Q: The target is a cupin type-2 domain-containing protein: MKIIRSKSFTGDRAWAALDIANMNGITTRLHWTDQPYKWHVNDGEEVFVVLDGQVRMCYREEGVEKETLLEAGDIFYAAVGTEHVARPLGEARILVIETEGSV

The starting nanobody, numbered sequentially like the target, is: QVQLVETGGGLVQAGGSLRLSCAASGRTIEHYDVAWFRQAPGTEREFVALIDAPDYIKYADSVKGRFVISRDNDKNMAYLQMNSLKSEDTAIYYCGAGRHVDVLTYEKPSAYKYWGQGTQVTVSS

Predicted structure:
């Protein structure tokens, strides 16, 4: 067993990943970042949980660009085909649960 | 599935240069972390360089300042420019790819799911 204290994790690069578990093909990872990622389209389902900090989530619905601020405790669910980009405000720590190898 | 094929290996004199290429197919590598490893006879695969999906780059100390990793997402290619080659750089070079490679284990071959078959680099004096 292991205990991971998410607020103590600081990566050496944006979106640095720490593996937590692989549960029958579902990966769980802790990310640290202080930089935005890039726009991408999910080819698998993703659950994105802000554990520390704030993330401006930008996404498109029916071709319309939208955004929302995710604070610690907020959850973003992305179905297959979701186009989005996460932009942290300062440092953020995020739990990502997704299908192994998906984008 | 991602398939990887390395090219560009060969025989080169010490002090010379080579450029290795890693061609990917099956999926775009834009959202993958790509690394080069090498293996000399009788040794384990040794980490050389990493370029992650956001384009952060790490080098092994032994190659820092001499090797340059890069990629071209439009061509689905990764590259290793090797300059100032030394006899100790002689090895089979492998391209590996993984998704969100762990910060503690990125220097281990087990962190990468997909591998090429390798290309031989031989540095003569």
């Amino acid at each position: 067993m292991k205990i991971i204290r998410s607020k103590s994790f600081t990566g050496d690069r944006a979106w640095a990943a720490l593996d937590i578990a692989n549960m029958n093909g579902i990966t769980t990872r802790l990310h640290w970042t202080d930089q935005p990622y890039k726009w991408h389209v999910n080819d698998g389902e993703e659950v994105f949980v802000v554990l520390d900090g704030q993330v401006r989530m930008c996404y498109r619905e029916e071709g319309v660009e939208k955004e929302t601020l995710l604070e610690a405790g907020d959850i973003f669910y992305a179905a297959v085909g979701t186009e989005h980009v996460a932009r942290p405000l300062g440092e953020a720590r995020i739990l990502v649960i997704e299908t192994e190898g998906s984008v | 599935q991602v398939q990887l094929v390395e090219t560009g290996g060969g025989l080169v004199q010490a002090g010379g240069s080579l450029r290795l290429s890693c061609a990917a197919s099956g999926r775009t590598i834009e959202h993958y972390d790509v690394a080069w490893f090498r293996q000399a006879p009788g040794t384990e695969r040794e980490f050389v360089a990493l370029i992650d999906a956001p384009d952060y780059i790490k080098y092994a100390d032994s190659v820092k300042g001499r090797f340059v990793i890069s990629r071209d997402n439009d061509k689905n290619m990764a590259y290793l420019q090797m300059n100032s080659l030394k006899s100790e750089d002689t090895a089979i070079y492998y391209c590996g790819a993984g998704r969100h490679v762990d910060v503690l284990t990125y220097e281990k071959p087990s962190a990468y799911k997909y591998w090429g078959q390798g290309t031989q680099v031989t540095v003569s004096s």

A: All structures and outcomes here are computed predictions, and none has been confirmed by experiment.

Q: What does the binder substitution D102K do in CDR3?

A: D102 lies against target L18 and D19, hydrogen bonding to the D19 backbone despite their shared charge. Lysine ranks far worse, and the model cannot place the binder reliably. Aspartate's local fit may matter more than an opposite charge beside D19.

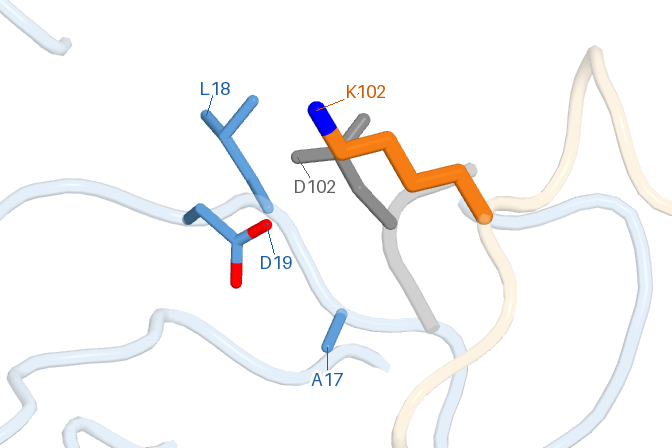
D102K beside target A17, L18 and D19, with the old side chain gray, the new one orange and target residues blue. In every panel, a dashed line is a polar contact in that particular model; some don't hold up in repeat predictions, and the text doesn't count them.

Q: And R99T, in the same loop?

A: R99 forms a salt bridge with target E98, touches G101 and V103, and hydrogen bonds to the S102 backbone, while its own backbone bonds to target R29. Predicted binding is greatly reduced, with no dependable pose. Threonine may be too short to fill this space.

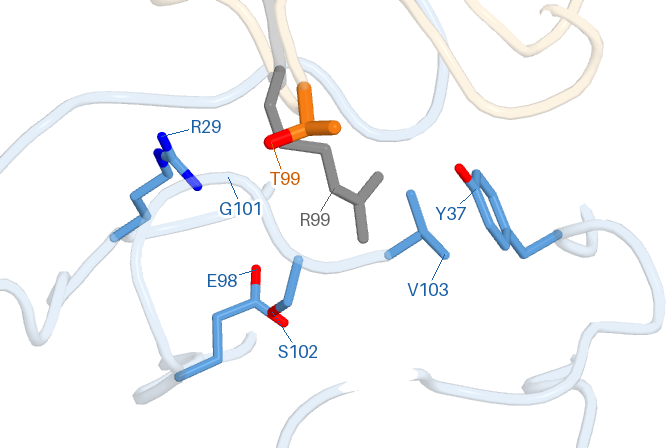
R99T with target R29, E98, G101, S102 and V103.

Q: What about E30K in CDR1?

A: E30 only grazes target K38. The substitution is predicted to be strongly deleterious and leaves the pose uncertain. Repulsion between the two lysines is a plausible cause.

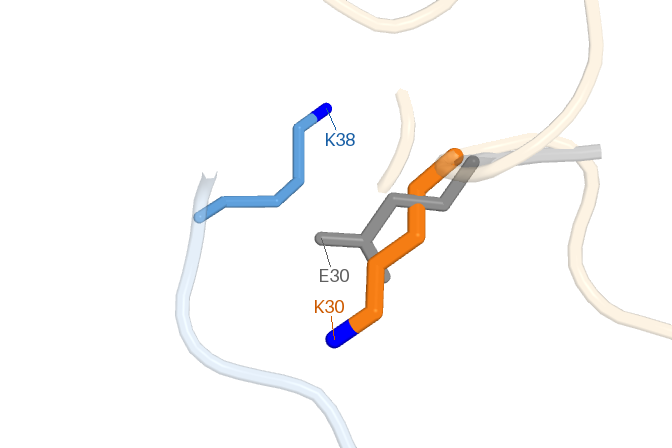
E30K beside target K38.

Q: How does D102E fare?

A: It lengthens the acid that meets target L18 and D19. The variant ranks far worse and has no reliable placement. Since the charge is kept, side-chain length probably matters here.

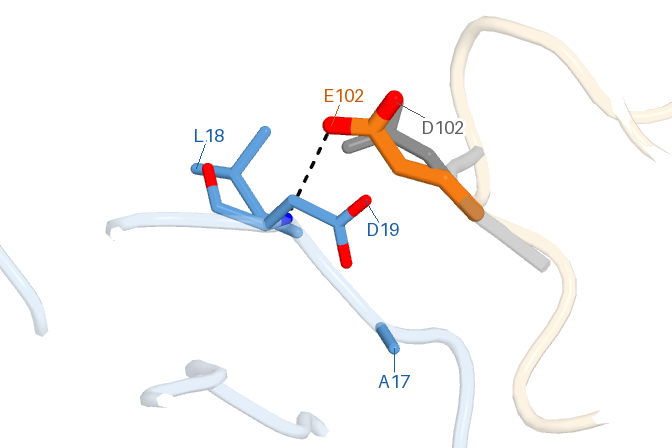
D102E with target A17, L18 and D19.

Q: What happens with Y32M in CDR1?

A: Y32 hydrogen bonds to the backbone of target G101. The variant is expected to be a weaker binder. Its pose is unsettled, but methionine lacks the hydroxyl that presumably supplies that bond.

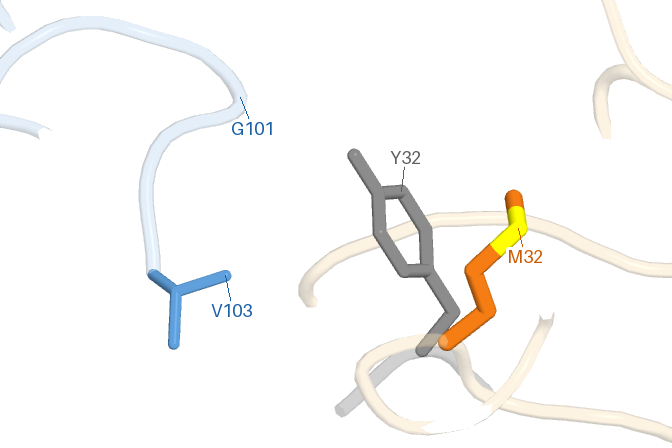
Y32M near target G101 and V103.

Q: And Y56L in CDR2?

A: Y56 rests against target R13. Predicted binding is sharply reduced, and no trustworthy pose emerges. A flat aromatic face probably suits arginine's charged group better than branched leucine does.

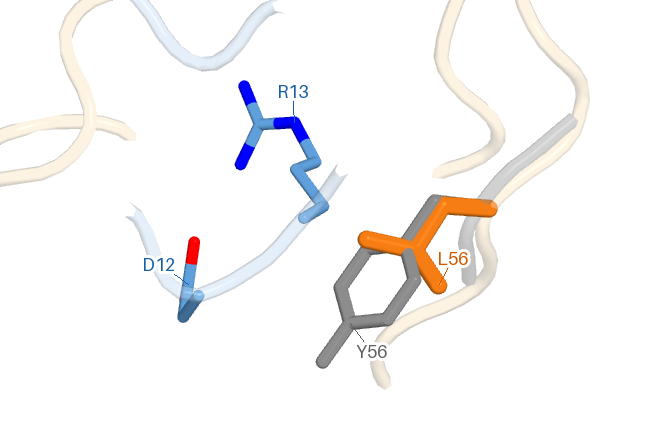
Y56L with target D12 and R13.

Q: What does D102S do?

A: It replaces the aspartate bonded to the backbone of target D19, and it ranks worse, so the starting design remains the parent. Serine only brushes target A17 and D19, and the binder shifts. Binder Y56 picks up target A14, W15 and Q35, but binder R27 loses target D43 and G101, and binder H31 loses its bond to target Y37. Aspartate seems to help anchor the pose.

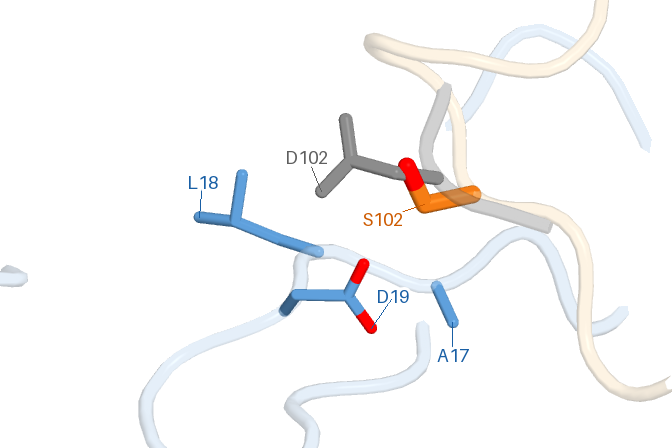
D102S beside target A17, L18 and D19.

Q: How about H31F in the binder's CDR1?

A: This histidine sits among target Y37, K38, H40 and V103, hydrogen bonding to Y37. Predicted binding is improved, and the variant becomes the parent. Phenylalanine keeps those neighbors without the bond, while target Y37 now packs against binder H100 instead of P54. A larger, less polar ring may fill the site better.

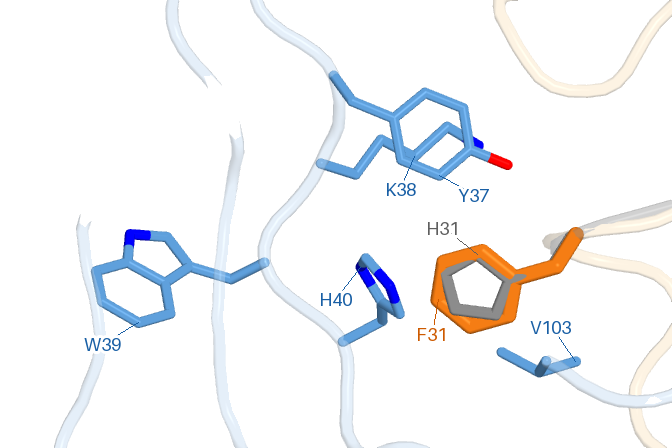
Binder H31F among target Y37, K38, H40 and V103.

Q: What about Y56W and V103Y together?

A: Binder Y56 leans on target R13, while binder V103 touches target F9, A16 and A17 and pairs with A17 backbone to backbone. The combination ranks better, and both substitutions are carried forward. The new residues keep those contacts, though binder R99 loses target V103 and binder L104 loses target L18. Larger rings may cover more surface, but neither substitution can be credited alone.

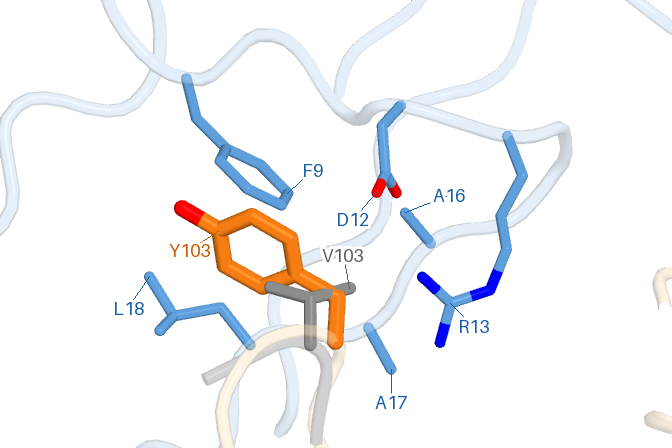
Binder V103Y with target F9, A16, A17 and L18.

Q: And Y103F with K113N, both in CDR3?

A: Y103 lies on target F9, A16 and A17, and K113 packs against target E100 in a salt bridge. The pair is predicted to be deleterious. F103 keeps the backbone bond and touches target F9, G11, D12 and A16, whereas N113 hardly reaches E100. Losing the hydroxyl, the salt bridge or both could be responsible.

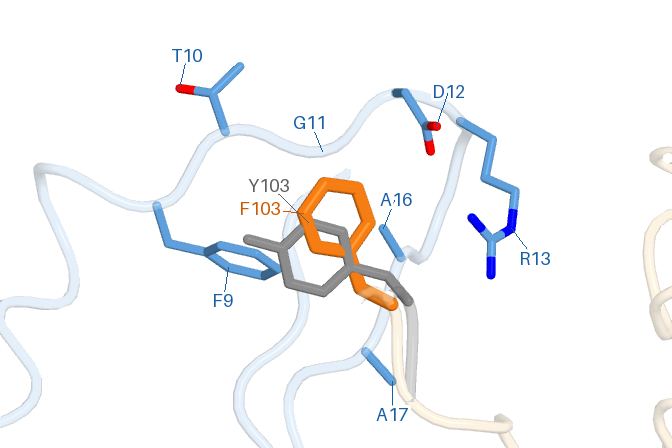
Y103F with target F9, G11, D12, A16 and A17.

Q: What does R99T do in this parent?

A: Here R99 touches target G101 and has hydrogen bonds with R29, Y37 and S102. Threonine again ranks far worse, without a credible pose. The substitutions gained so far apparently cannot make up for a small residue here.

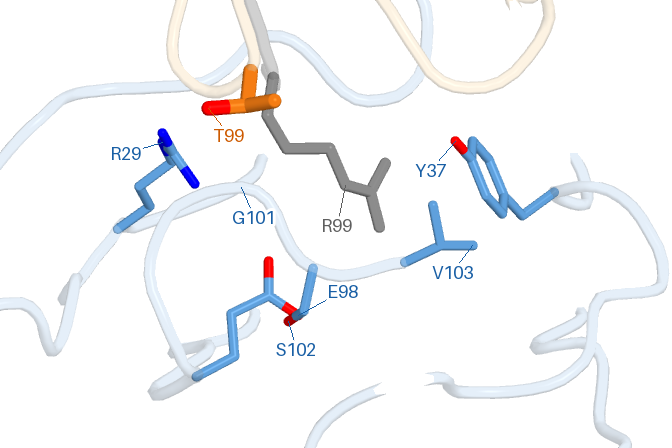
R99T laid onto the earlier design's pose, with target R29, Y37, G101 and S102.

Q: And D102S in this parent?

A: D102 still touches target D19 and bonds to its backbone. This time a much weaker binder is expected. Serine makes only glancing contact with target A17 and D19, binder F31 loses its packing with target Y37, and binder Y103 its packing with A17. That again suggests aspartate steadies the wider interface.

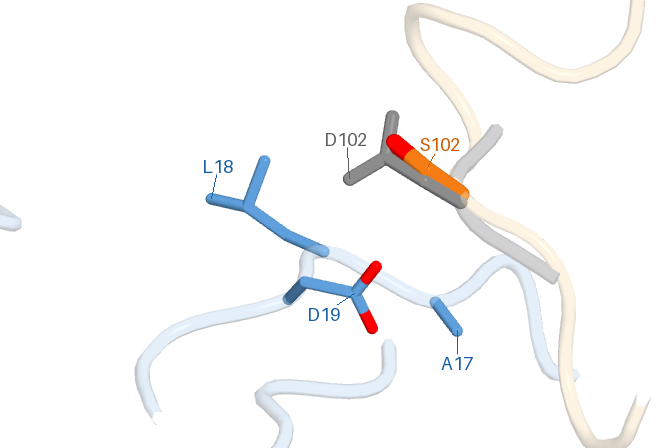
D102S with target A17, L18 and D19.

Q: What about Y103F alone?

A: It removes the hydroxyl from the ring on target F9, A16 and A17. Predicted binding is reduced. The ring again trades packing with A17 for target G11 and D12 while keeping the backbone bond, so the hydroxyl may help position it. Any separate cost of K113N remains unknown.

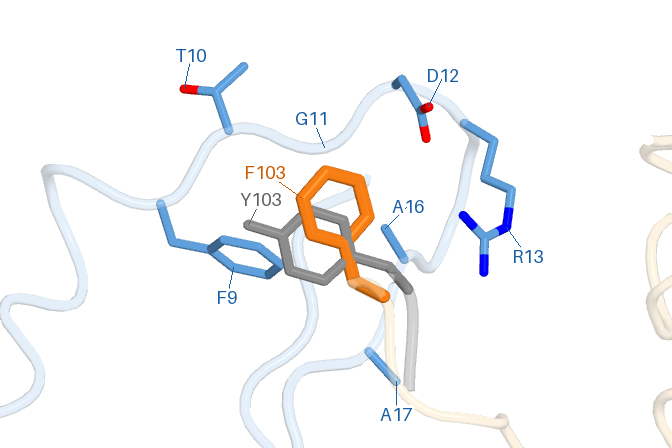
Y103F near target F9, G11, D12, A16 and A17.

Q: How does P54L in CDR2 fare?

A: P54 makes only faint contact with target A14 and Y37. Leucine is predicted to be beneficial and joins the parent. It packs against target W15, Y37 and K38, and binder framework residue R71 no longer sits close to the like-charged K38. The longer hydrophobic side chain probably reaches an aromatic patch that proline leaves mostly uncovered.

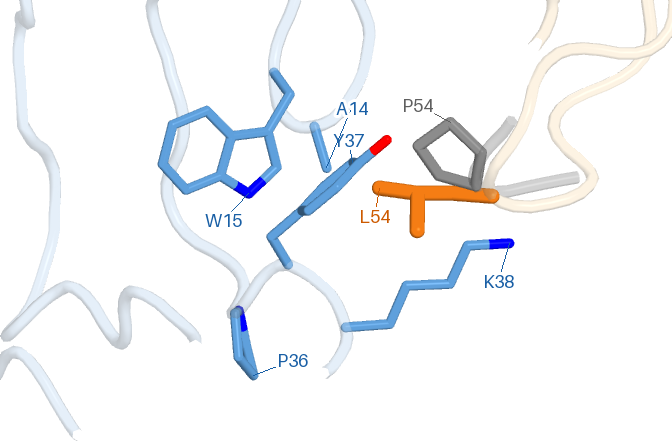
P54L with target A14, W15, Y37 and K38.

Q: What happens with R99G and V101W together?

A: R99 engages target R29, E98, G101 and S102, and the backbone of binder V101 bonds to target R13. This trial ranks far worse. Glycine holds no stable contact, while tryptophan lies against target R29. Binder D33 gains a salt bridge with R13, but binder R27 and Y32 lose their bonds to target G101, and binder H100 its packing with R29. Emptying position 99 is a likely cause, though tryptophan may contribute.

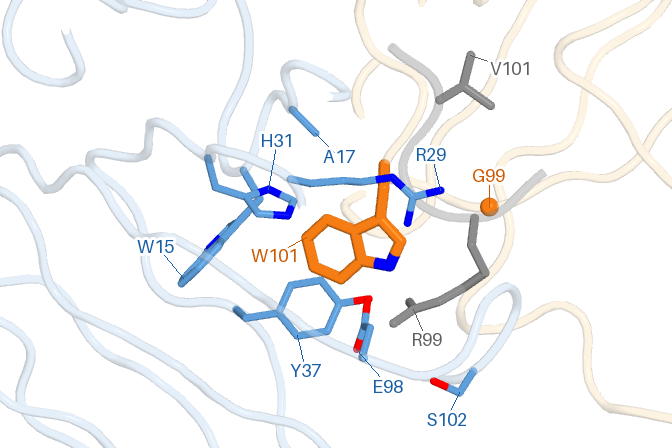
R99G and V101W with target W15, R29, E98 and S102.

Q: And F31Y?

A: F31 nestles among target Y37, K38, H40 and V103. Predicted binding is essentially unchanged, so the parent keeps phenylalanine. Tyrosine retains the packing and adds a hydrogen bond to the backbone of target W39, which may only repay the cost of taking its hydroxyl out of water.

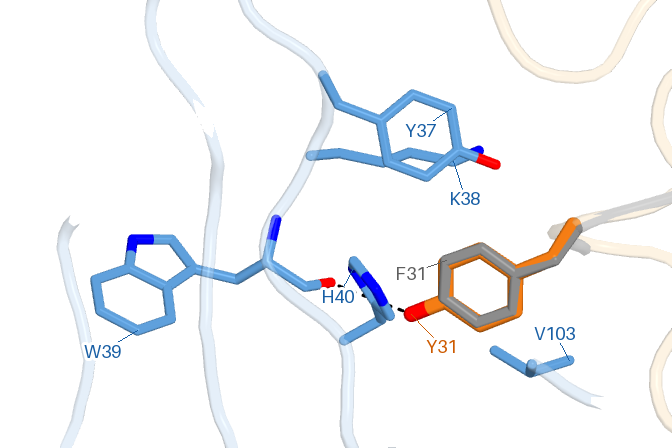
F31Y among target Y37, K38, W39, H40 and V103.

Q: What does R99Y do?

A: It replaces the arginine that pairs with target E98 and contacts R29, G101 and S102. The substitution is predicted to be neutral and is not kept. Tyrosine preserves the backbone bond to R29 and touches target V103. Binder W56 gains target D12, and binder Y103 gains G11 and D12. Meanwhile, binder Y32 and H100 lose their bonds to target G101 and R29 respectively, and binder K113 its packing with target E100. The E98 salt bridge therefore seems dispensable if a large side chain fills the space.

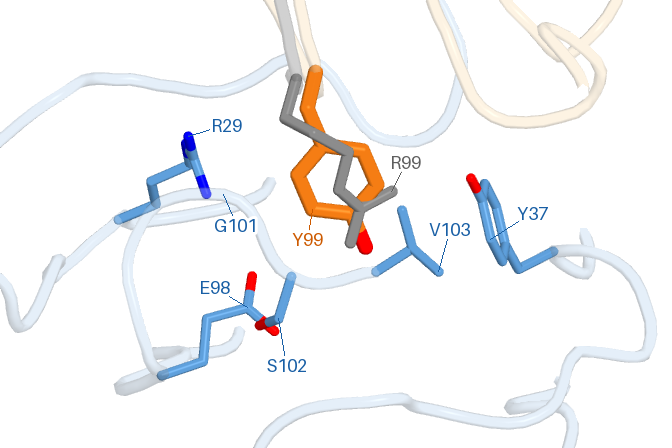
R99Y with target R29, E98, G101, S102 and V103.

Q: Which design ranks best overall?

A: The one carrying H31F, P54L, Y56W and V103Y, which ranks far better than the start and has a confidently predicted interface: QVQLVETGGGLVQAGGSLRLSCAASGRTIEFYDVAWFRQAPGTEREFVALIDALDWIKYADSVKGRFVISRDNDKNMAYLQMNSLKSEDTAIYYCGAGRHVDYLTYEKPSAYKYWGQGTQVTVSS

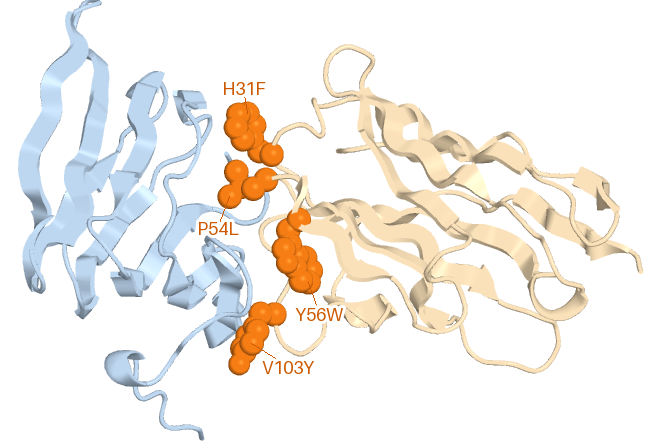
The final complex, with the target pale blue, the binder pale orange and side chains that differ from the start as orange spheres.

Q: What does this target want from a binder?

A: The predictions favor aromatic and hydrophobic packing around a few polar anchors. Binder position 31 suits phenylalanine or tyrosine against target Y37, K38, H40 and V103, and position 54 suits leucine against target W15, Y37 and K38. Position 56 favors an aromatic ring on target R13, and position 103 prefers tyrosine to phenylalanine beside target F9 and A17.

They also favor keeping binder D102 at the backbone of target D19, binder Y32 near target G101, and a large residue, arginine or tyrosine, at 99. They argue against small residues at 99, lysine at 30, methionine at 32, leucine at 56, and lysine, glutamate or serine at 102, even though aspartate there sits next to a like charge.